Mutational analysis of a nanobody designed against a TfoX domain protein

The target is a bacterial TfoX N-terminal domain-containing protein, with the sequence: MFGGYGLYHCSKFFGIIHKGRLYFKVTPKTISLYKGHGMKPFRPNAKQTLKSFYEMPPDILEDAERLVAWAQEAGKK

The starting nanobody, numbered sequentially along its chain, is: EVQLVESGGGLVQPGGSLRLSCTASGMISGFILMGWYRQAPGNQRELAATIFVDGSTRYADSVKGRFTISRDKNTVYLQMNSLKPEDTAVYYCHLLLLGEGFNFRSYWGQGTQVTVSS

Predicted starting complex, target first:
């Protein structure tokens, strides 16, 4: 374990909290939304990159309705 | 339902200190983060400080080194040191919970005024 805090729904691992940032699992259908906000994949250390998780944009984090929508996509696939 | 009660605002001279507190009451389940936003007259609301469920923290660049956020159970504190006139704003407590079905919910306090004036 890279030391992050995992977010689960019905045993599905969909999110990570690590060092003051929130990351969600991405899919081929959603990754462009994250990249469009300038977000980058999760790097728990200098040697690892978890390309299936991207940082949550700060403006989405402030807006619970949008955050729910992004979380639903993260947990589906 | 969850309610946030803020306290600790007031009037202080430049260079002074204040400590804000915010207590979440009601059923608290699925805690993700808790923190402080601020809004000065004529400005958009901006993040000042956040503490996450794992204890990690995040600060706006404008307050780094002067503000410290901490948490004790359902209460979050913001220690504000070396206050400047630019810190004058209404400070709002924010709580983010994650419930069933990916149901993130935000709760906001009523706001507490901080005024830094000579």
């Amino acid at each position: 374990m890279f030391g992050g805090y995992g977010l689960y729904h019905c045993s599905k691992f969909f999110g990570i909290i690590h060092k003051g940032r929130l990351y969600f699992k991405v899919t081929p259908k959603t990754i462009s939304l994250y990249k469009g906000h300038g977000m980058k994949p999760f790097r728990p250390n200098a040697k690892q990159t978890l390309k299936s998780f991207y940082e949550m944009p700060p403006d989405i984090l402030e807006d619970a309705e949008r955050l729910v929508a992004w979380a639903q996509e993260a947990g589906k696939k | 339902e969850v309610q946030l009660v803020e306290s600790g605002g007031g009037l202080v001279q430049p260079g002074g200190s204040l400590r804000l507190s915010c207590t979440a009451s009601g059923m608290i389940s699925g805690f993700i983060l808790m923190g402080w936003y601020r809004q000065a007259p004529g400005n958009q609301r901006e993040l000042a400080a956040t503490i996450f469920v794992d204890g990690s923290t995040r600060y706006a660049d404008s307050v780094k080194g002067r503000f410290t956020i901490s948490r004790d159970k359902n209460t979050v504190y913001l220690q504000m040191n070396s206050l400047k006139p630019e810190d004058t704003a209404v400070y709002y407590c924010h709580l983010l919970l994650l419930g069933e079905g990916f149901n993130f919910r935000s709760y906001w306090g009523q706001g507490t005024q901080v005024t830094v004036s000579s």

All structures and binding effects described here are computed estimates and await experimental confirmation.

The first variant introduces V53->W, R58->Y and S106->Y into the binder. In CDR2, V53 rests on target Y5 and R58 forms a salt bridge with target E55 near the like charge of R21, while S106 in CDR3 grazes target A64. Taken together, the mutations are predicted to disfavor binding strongly. No reliable pose emerges, so contacts cannot explain the loss, and the starting sequence remains the working design.

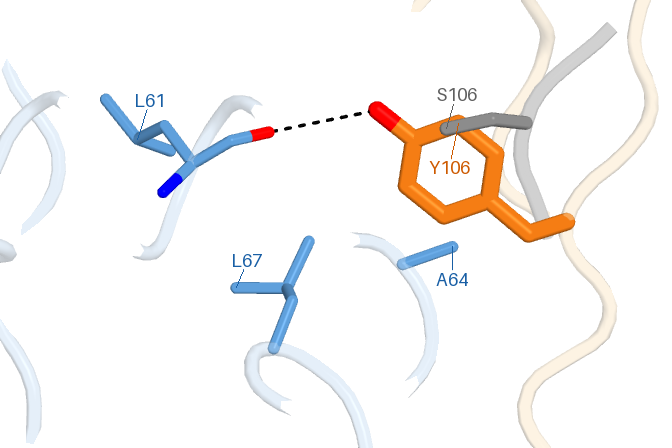
Binder S106->Y near target L61, A64 and L67, with the old side chain gray, the new one orange and target residues blue. Here and below, any dashes link polar atoms that lie close in one sampled model; the description keeps to bonds found in a majority of the models.

The next variant pairs H94->W with L98->T in CDR3. H94 has no stable partner, and L98 lies against target F14. The pair is expected to raise affinity for the target. The pose shifts: W94 covers the target helix at A64, L67 and V68, and T98 meets target H9 and F14. Binder L47, F52 and D54 gain contacts, while S56 loses its hold on target K19 and G20. Burying an indole against a nonpolar helix face plausibly contributes, though neither mutation is tested alone. Both enter the working design.

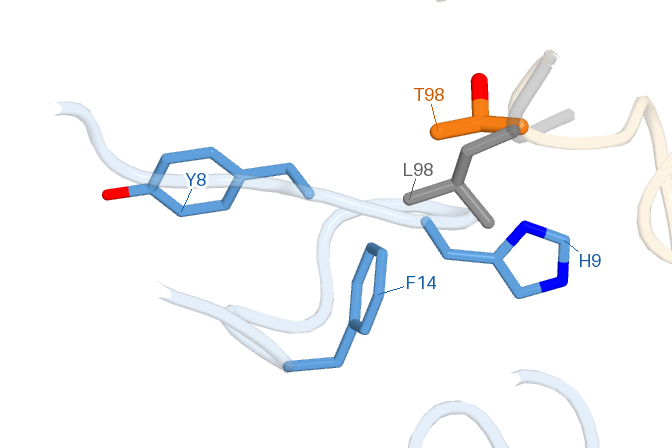
Binder L98->T beside target Y8, H9 and F14, with the old binder laid onto the new pose.

D54->L, G101->I and F102->N follow. Binder D54 sits against target Y5 and I17, the G101 backbone hydrogen-bonds to target H9, and F102 now only brushes target H9 and Q72. Relative to the working design, these mutations make the nanobody a much poorer predicted binder. It finds no dependable placement, leaving open whether CDR2 or CDR3 is responsible.

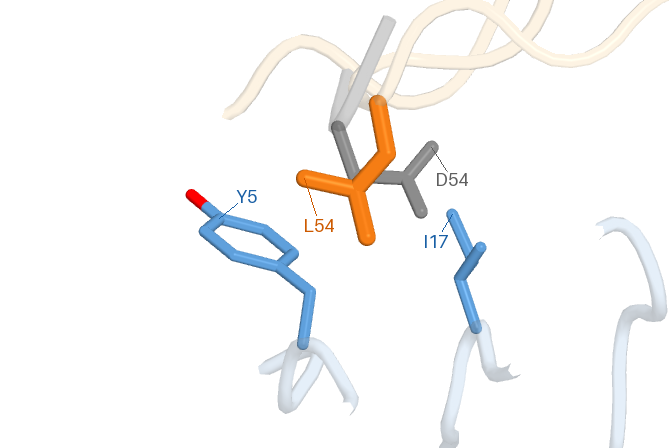
Binder D54->L with target Y5 and I17.

V53->N and D54->Y alter adjacent CDR2 residues that both lean on target Y5, with D54 also reaching target I17. As a pair, they appear to disfavor binding heavily in the prediction. The bound arrangement is unresolved, but a polar amide beside a bulky ring may be a poor fit for this largely nonpolar patch.

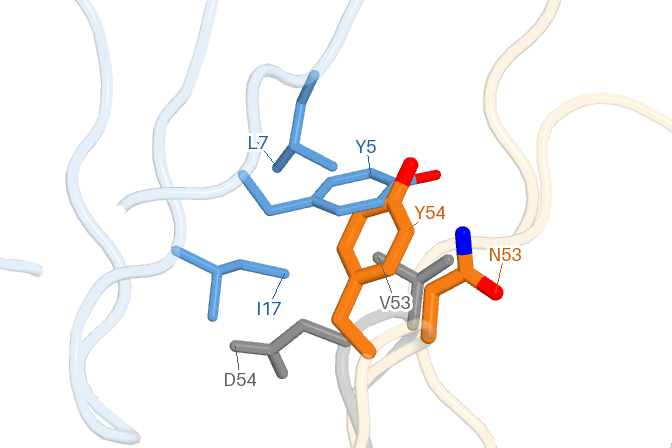
Binder D54->Y and V53->N, laid onto the earlier pose, near target Y5, L7 and I17.

G99->N and N103->R both lie in CDR3. The G99 backbone hydrogen-bonds to target H9, and N103 lightly touches target H9 and Q72. These mutations are expected to leave affinity about intact. N99 only skims target H9 and C10, and R103 stays as peripheral as the asparagine, suggesting that both positions have room for polar side chains. The working design is unchanged.

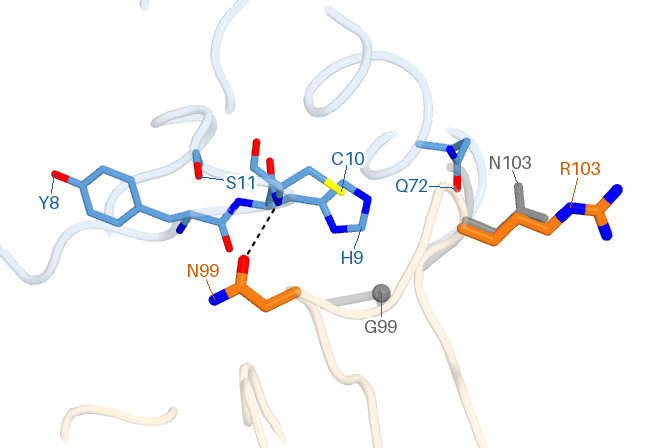
Binder G99->N and N103->R near target H9, C10 and Q72, with the old binder laid onto the new pose.

G30->N, V53->I and T98->P span the three CDRs. G30 has no lasting contact, V53 meets target Y5, and T98 meets target H9 and F14. Compared with the working design, the result is a poorer predicted binder. N30 grazes target Y8 and I53 retains Y5, but P98 loses target F14. Proline also removes a hydroxyl and a backbone amide hydrogen, which may matter beside the target strand.

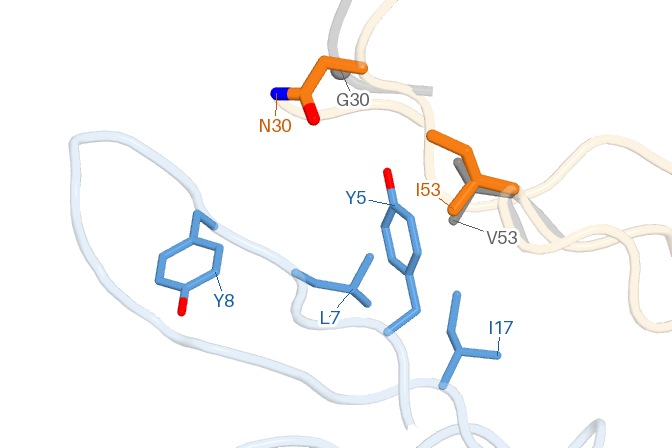
Binder V53->I and G30->N with target Y5, L7, Y8 and I17.

W94->V and F102->T replace CDR3 aromatics, the former lying across target A64, L67 and V68, the latter scarcely reaching H9 and Q72. Together they are computed to disfavor binding strongly. T102 gains backbone hydrogen bonds to target H9 and Q72, but V94 keeps only a faint contact with target A64. Valine is probably too short to cover the helix.

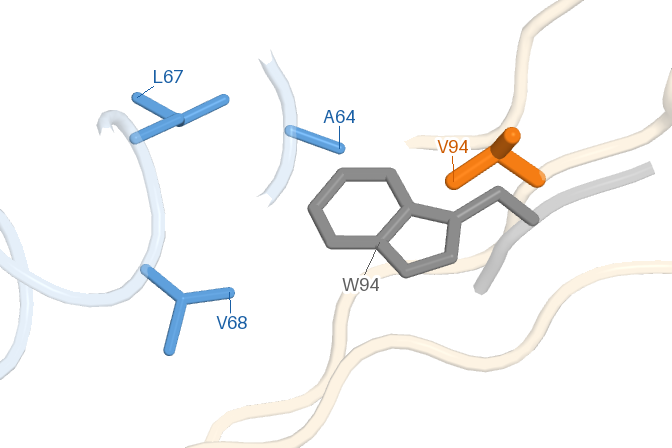
Binder W94->V facing target A64, L67 and V68.

Another variant combines S56->L, T98->F and F104->G. S56 skims target I17 and G20, and T98 contacts target H9 and F14. Since the pose shifted, F104 has nestled among target H9, F14, A71, Q72 and G75. The combination is expected to lower affinity sharply. L56 engages target K19 and G20 and F98 reaches target F14 and A71, but G104 retains only a backbone hydrogen bond to target Q72. The added packing seemingly cannot replace a ring seated between strand and helix.

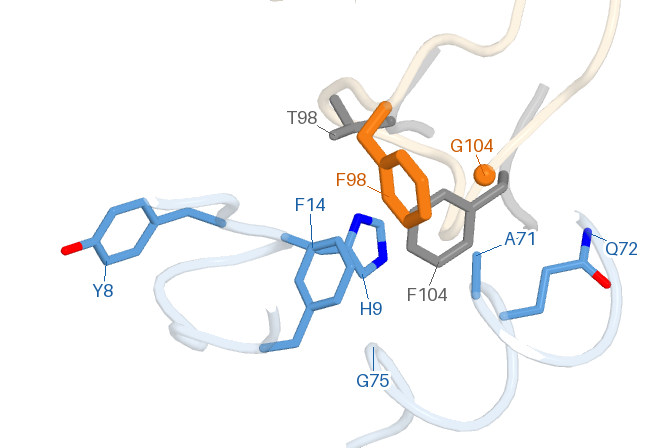
Binder F104->G and T98->F among target H9, F14, A71, Q72 and G75.

S56->N, L96->F and F104->H change the marginal serine and the same phenylalanine, along with a CDR3 leucine resting on target L67. Against the working design, they yield a far poorer modelled binder. N56 meets target K19 and G20, and F96 spreads over target L67, V68 and A71. H104 hydrogen-bonds to the target A71 backbone but gives up H9 and G75. A smaller, polar ring may fill this site less well, or F96 may crowd it.

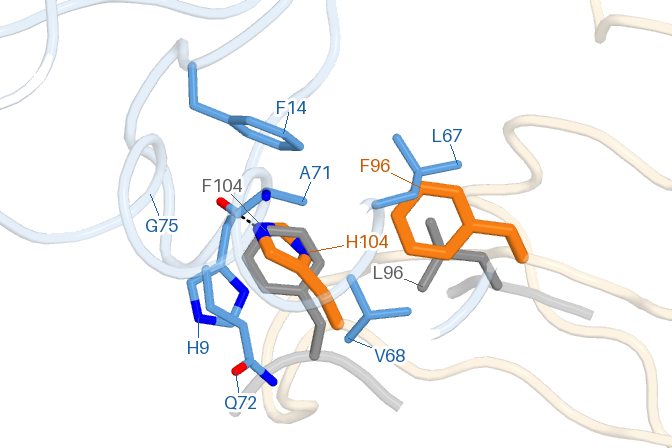
Binder F104->H and L96->F with target H9, F14, L67, V68, A71, Q72 and G75.

V53->P, T98->V and F104->L affect the binder's contact with target Y5 and its packing around target H9 and F14. Taken as a set, they are predicted to disfavor binding. P53 adds target I17 and V98 preserves the threonine's partners, while L104 leaves target H9, F14 and G75 to lie on V68, A71 and Q72. Leucine apparently engages the helix without bridging to the strands.

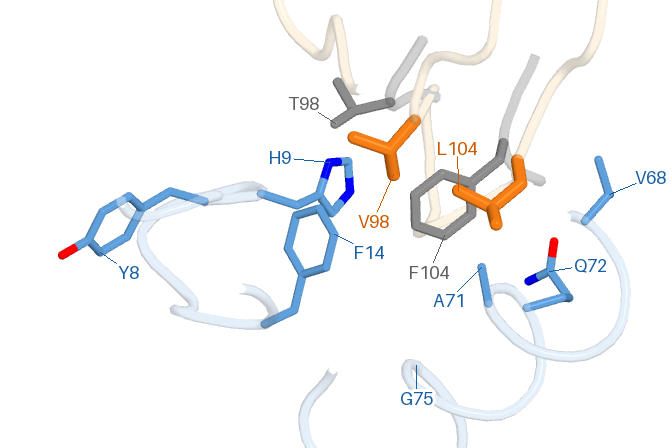
Binder F104->L and T98->V near target H9, F14, V68, A71 and Q72.

D54->L returns alongside N103->L. The aspartate lies on target Y5 and I17, whereas the asparagine hardly touches target H9 and Q72. These mutations are expected to reduce affinity greatly, and no credible pose is found. Because position 103 accepted arginine earlier, suspicion falls mainly on the loss of binder D54.

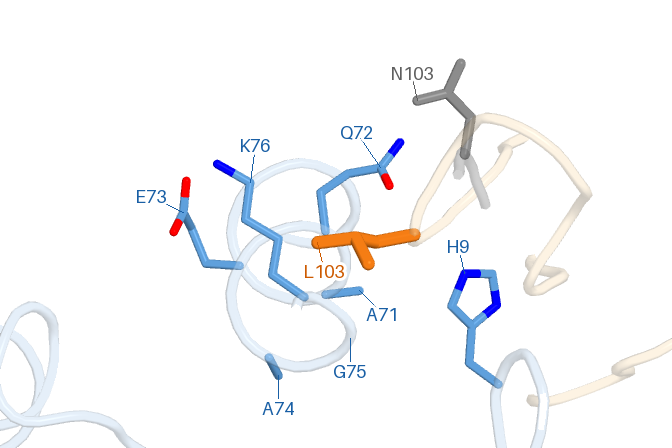
Binder N103->L, laid onto the earlier pose, near target H9 and A71 through K76.

D54->I is then paired with G101->A, again altering the binder's contact with target Y5 and I17 and the glycine whose backbone bonds to target H9. Relative to the working design, this is a much weaker predicted binder. Without a trustworthy pose the cause is uncertain, although aspartate and glycine both favor turns and may help shape their loops.

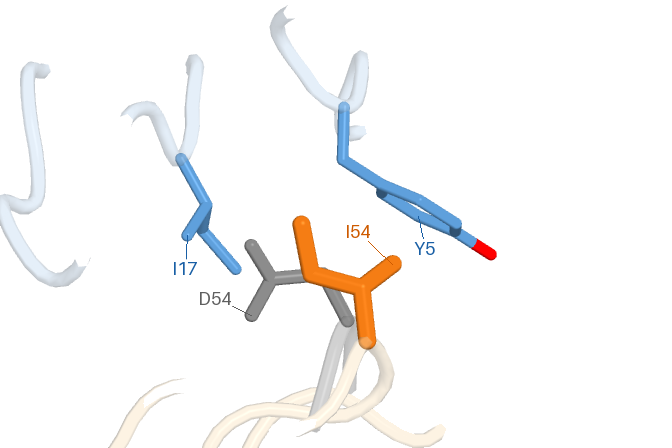
Binder D54->I, laid onto the earlier pose, beside target Y5 and I17.

F52->I, G101->I and F104->H come next. F52 in CDR2 covers target I17, G20 and L22, G101 bonds to target H9, and F104 bridges the target's strands and helix. In combination they are computed to disfavor binding severely. I52 retains only target I17, I101 moves onto target A71 and Q72, and H104 is left with a hydrogen bond to target Q72. Lost aromatic packing and a rearranged CDR3 probably both contribute.

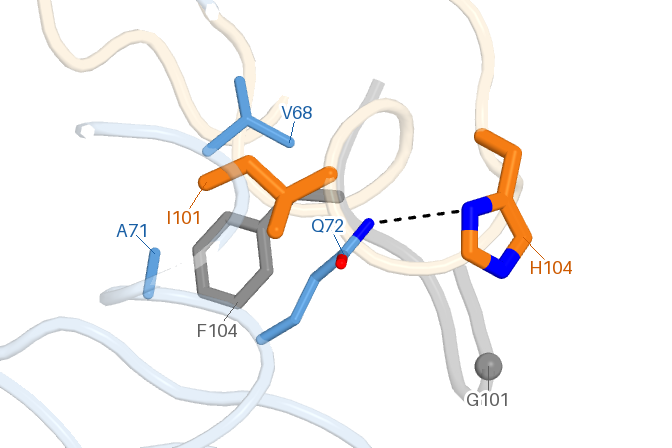
Binder F104->H and G101->I near target V68, A71 and Q72, with the old binder laid onto the new pose.

G99->N, G101->W and N103->K replace the glycines whose backbones bond to target H9 and the asparagine at the edge of target H9 and Q72. They are expected to lower affinity. W101 finds no stable partner, and N99 and K103 make only glancing contacts, although binder T98 gains a hydrogen bond to target H9. Since a similar variant retaining G101 was neutral, the tryptophan is the likeliest cause.

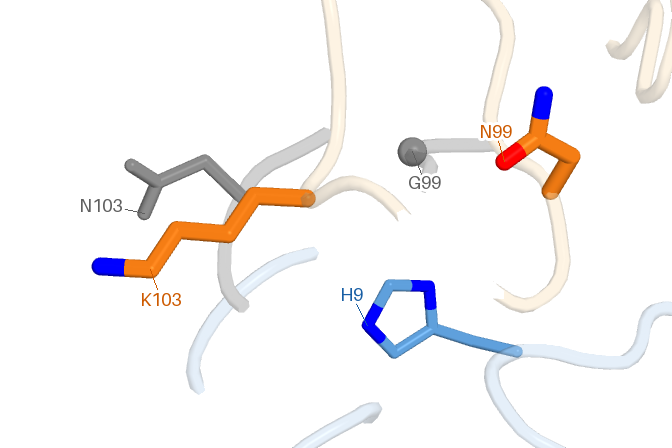
Binder G99->N and N103->K around target H9, with the old binder laid onto the new pose.

D54->G removes the side chain lying on target Y5 and I17, while S106->L enlarges one that just reaches target V68. Set against the working design, the variant is a far poorer predicted binder. L106 settles on target A64 and V68, but binder W94 loses V68, and G54 only grazes target Y5. The leucine may compete with the tryptophan while CDR2 loosens.

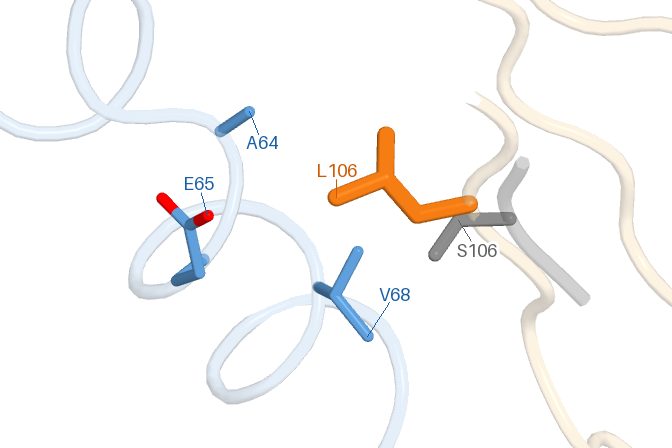
Binder S106->L beside target A64, E65 and V68.

D54->G also appears with G101->H and N103->Y. The original residues respectively rest on target Y5 and I17, bond to H9, and brush H9 and Q72. Jointly the mutations are predicted to disfavor binding strongly. Y103 leans on target Q72, but G54 nearly disengages, H101 has no steady contact, and binder F104 loses target G75. This again suggests that D54 and G101 are hard to replace.

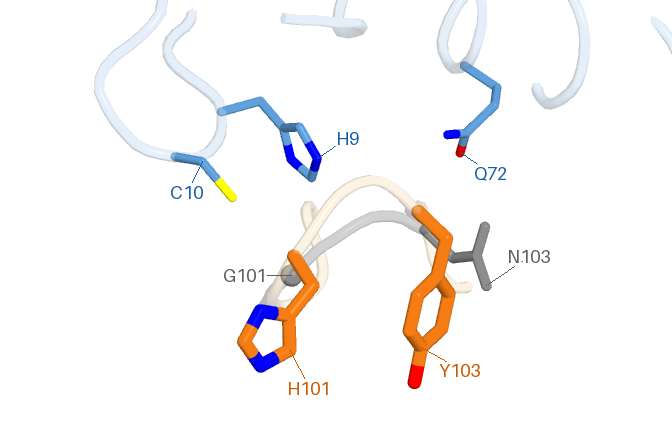
Binder N103->Y and G101->H near target H9, C10 and Q72.

G99->N is next combined with F102->W and R105->G. G99 bonds through its backbone to target H9, F102 skims target H9 and Q72, and R105 has no stable partner. These mutations are expected to raise affinity. W102 lies against target C10, N99 hydrogen-bonds to the C10 backbone, and both bond through their own backbones to target H9. Binder T98 gains hydrogen bonds to target H9 and the Y8 backbone. This network plausibly outweighs the loss of the binder's contact with target L22 and its backbone bond to Q72. All three mutations join the working design.

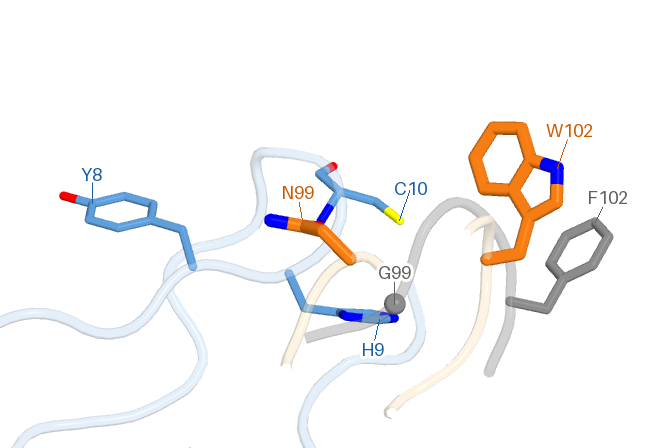
Binder G99->N and F102->W along target Y8, H9 and C10.

F31->L in CDR1 and E100->D in CDR3 alter residues with no persistent target contact. Relative to the updated working design, they make the nanobody a better predicted binder. Neither new side chain engages the target, so direct contacts do not explain the gain. Binder F52 picks up target L22 and L61, T98 now bonds to target H9 through its backbone, and N99 loses its hydrogen bonds, perhaps reflecting adjusted loops. Both mutations are retained.

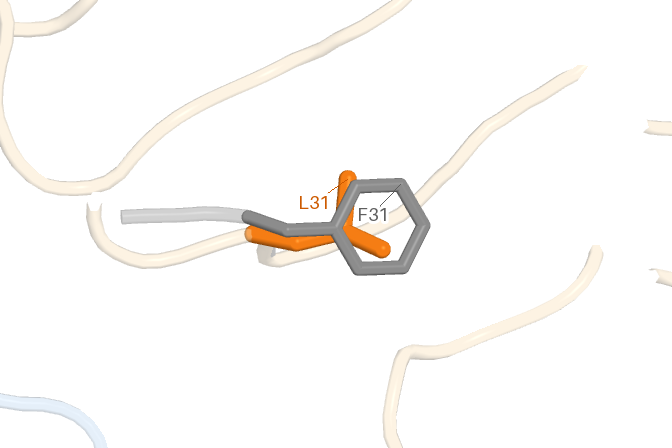
Binder F31->L, with no target residue close enough to be drawn.

The best design overall carries F31->L, H94->W, L98->T, G99->N, E100->D, F102->W and R105->G. It is predicted to bind far better than the starting nanobody, with a confidently modelled interface. Its sequence is: EVQLVESGGGLVQPGGSLRLSCTASGMISGLILMGWYRQAPGNQRELAATIFVDGSTRYADSVKGRFTISRDKNTVYLQMNSLKPEDTAVYYCWLLLTNDGWNFGSYWGQGTQVTVSS

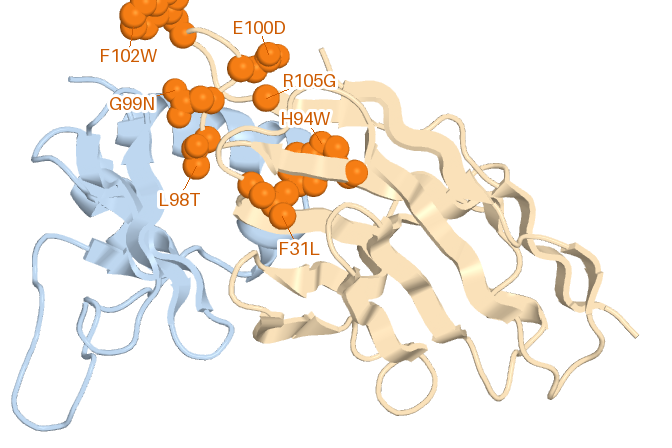
The whole final complex, with the target pale blue, the binder pale orange and side chains that differ from the start as orange spheres.

The predictions favor a binder that covers the target's nonpolar surfaces with aromatic side chains. Binder W94, flanked by L96 and W108, occupies the helix face at target A64, L67 and V68. Binder F104 bridges target H9 and F14 to A71, Q72 and G75, and binder F52 covers target I17, G20, L22 and L61. Along target Y8 to C10, hydrogen bonding appears to matter as well, supplied by the hydroxyl and backbone of binder T98 and the backbone of W102, whose ring rests on target C10. In CDR2, compact V53 and D54 are preferred against target Y5, while binder S56 and R58 bond to the target G20 backbone.

The predictions disfavor replacing binder F52, W94 or F104 with smaller side chains, and every variant that alters V53, D54 or G101, or enlarges S106, fares worse. Added hydrophobic bulk at the margins does not rescue these variants. Because every mutation is tested in company, the preferences remain inferences, but they point toward preserving the aromatic anchors and the likely turn residues while refining the loops around them.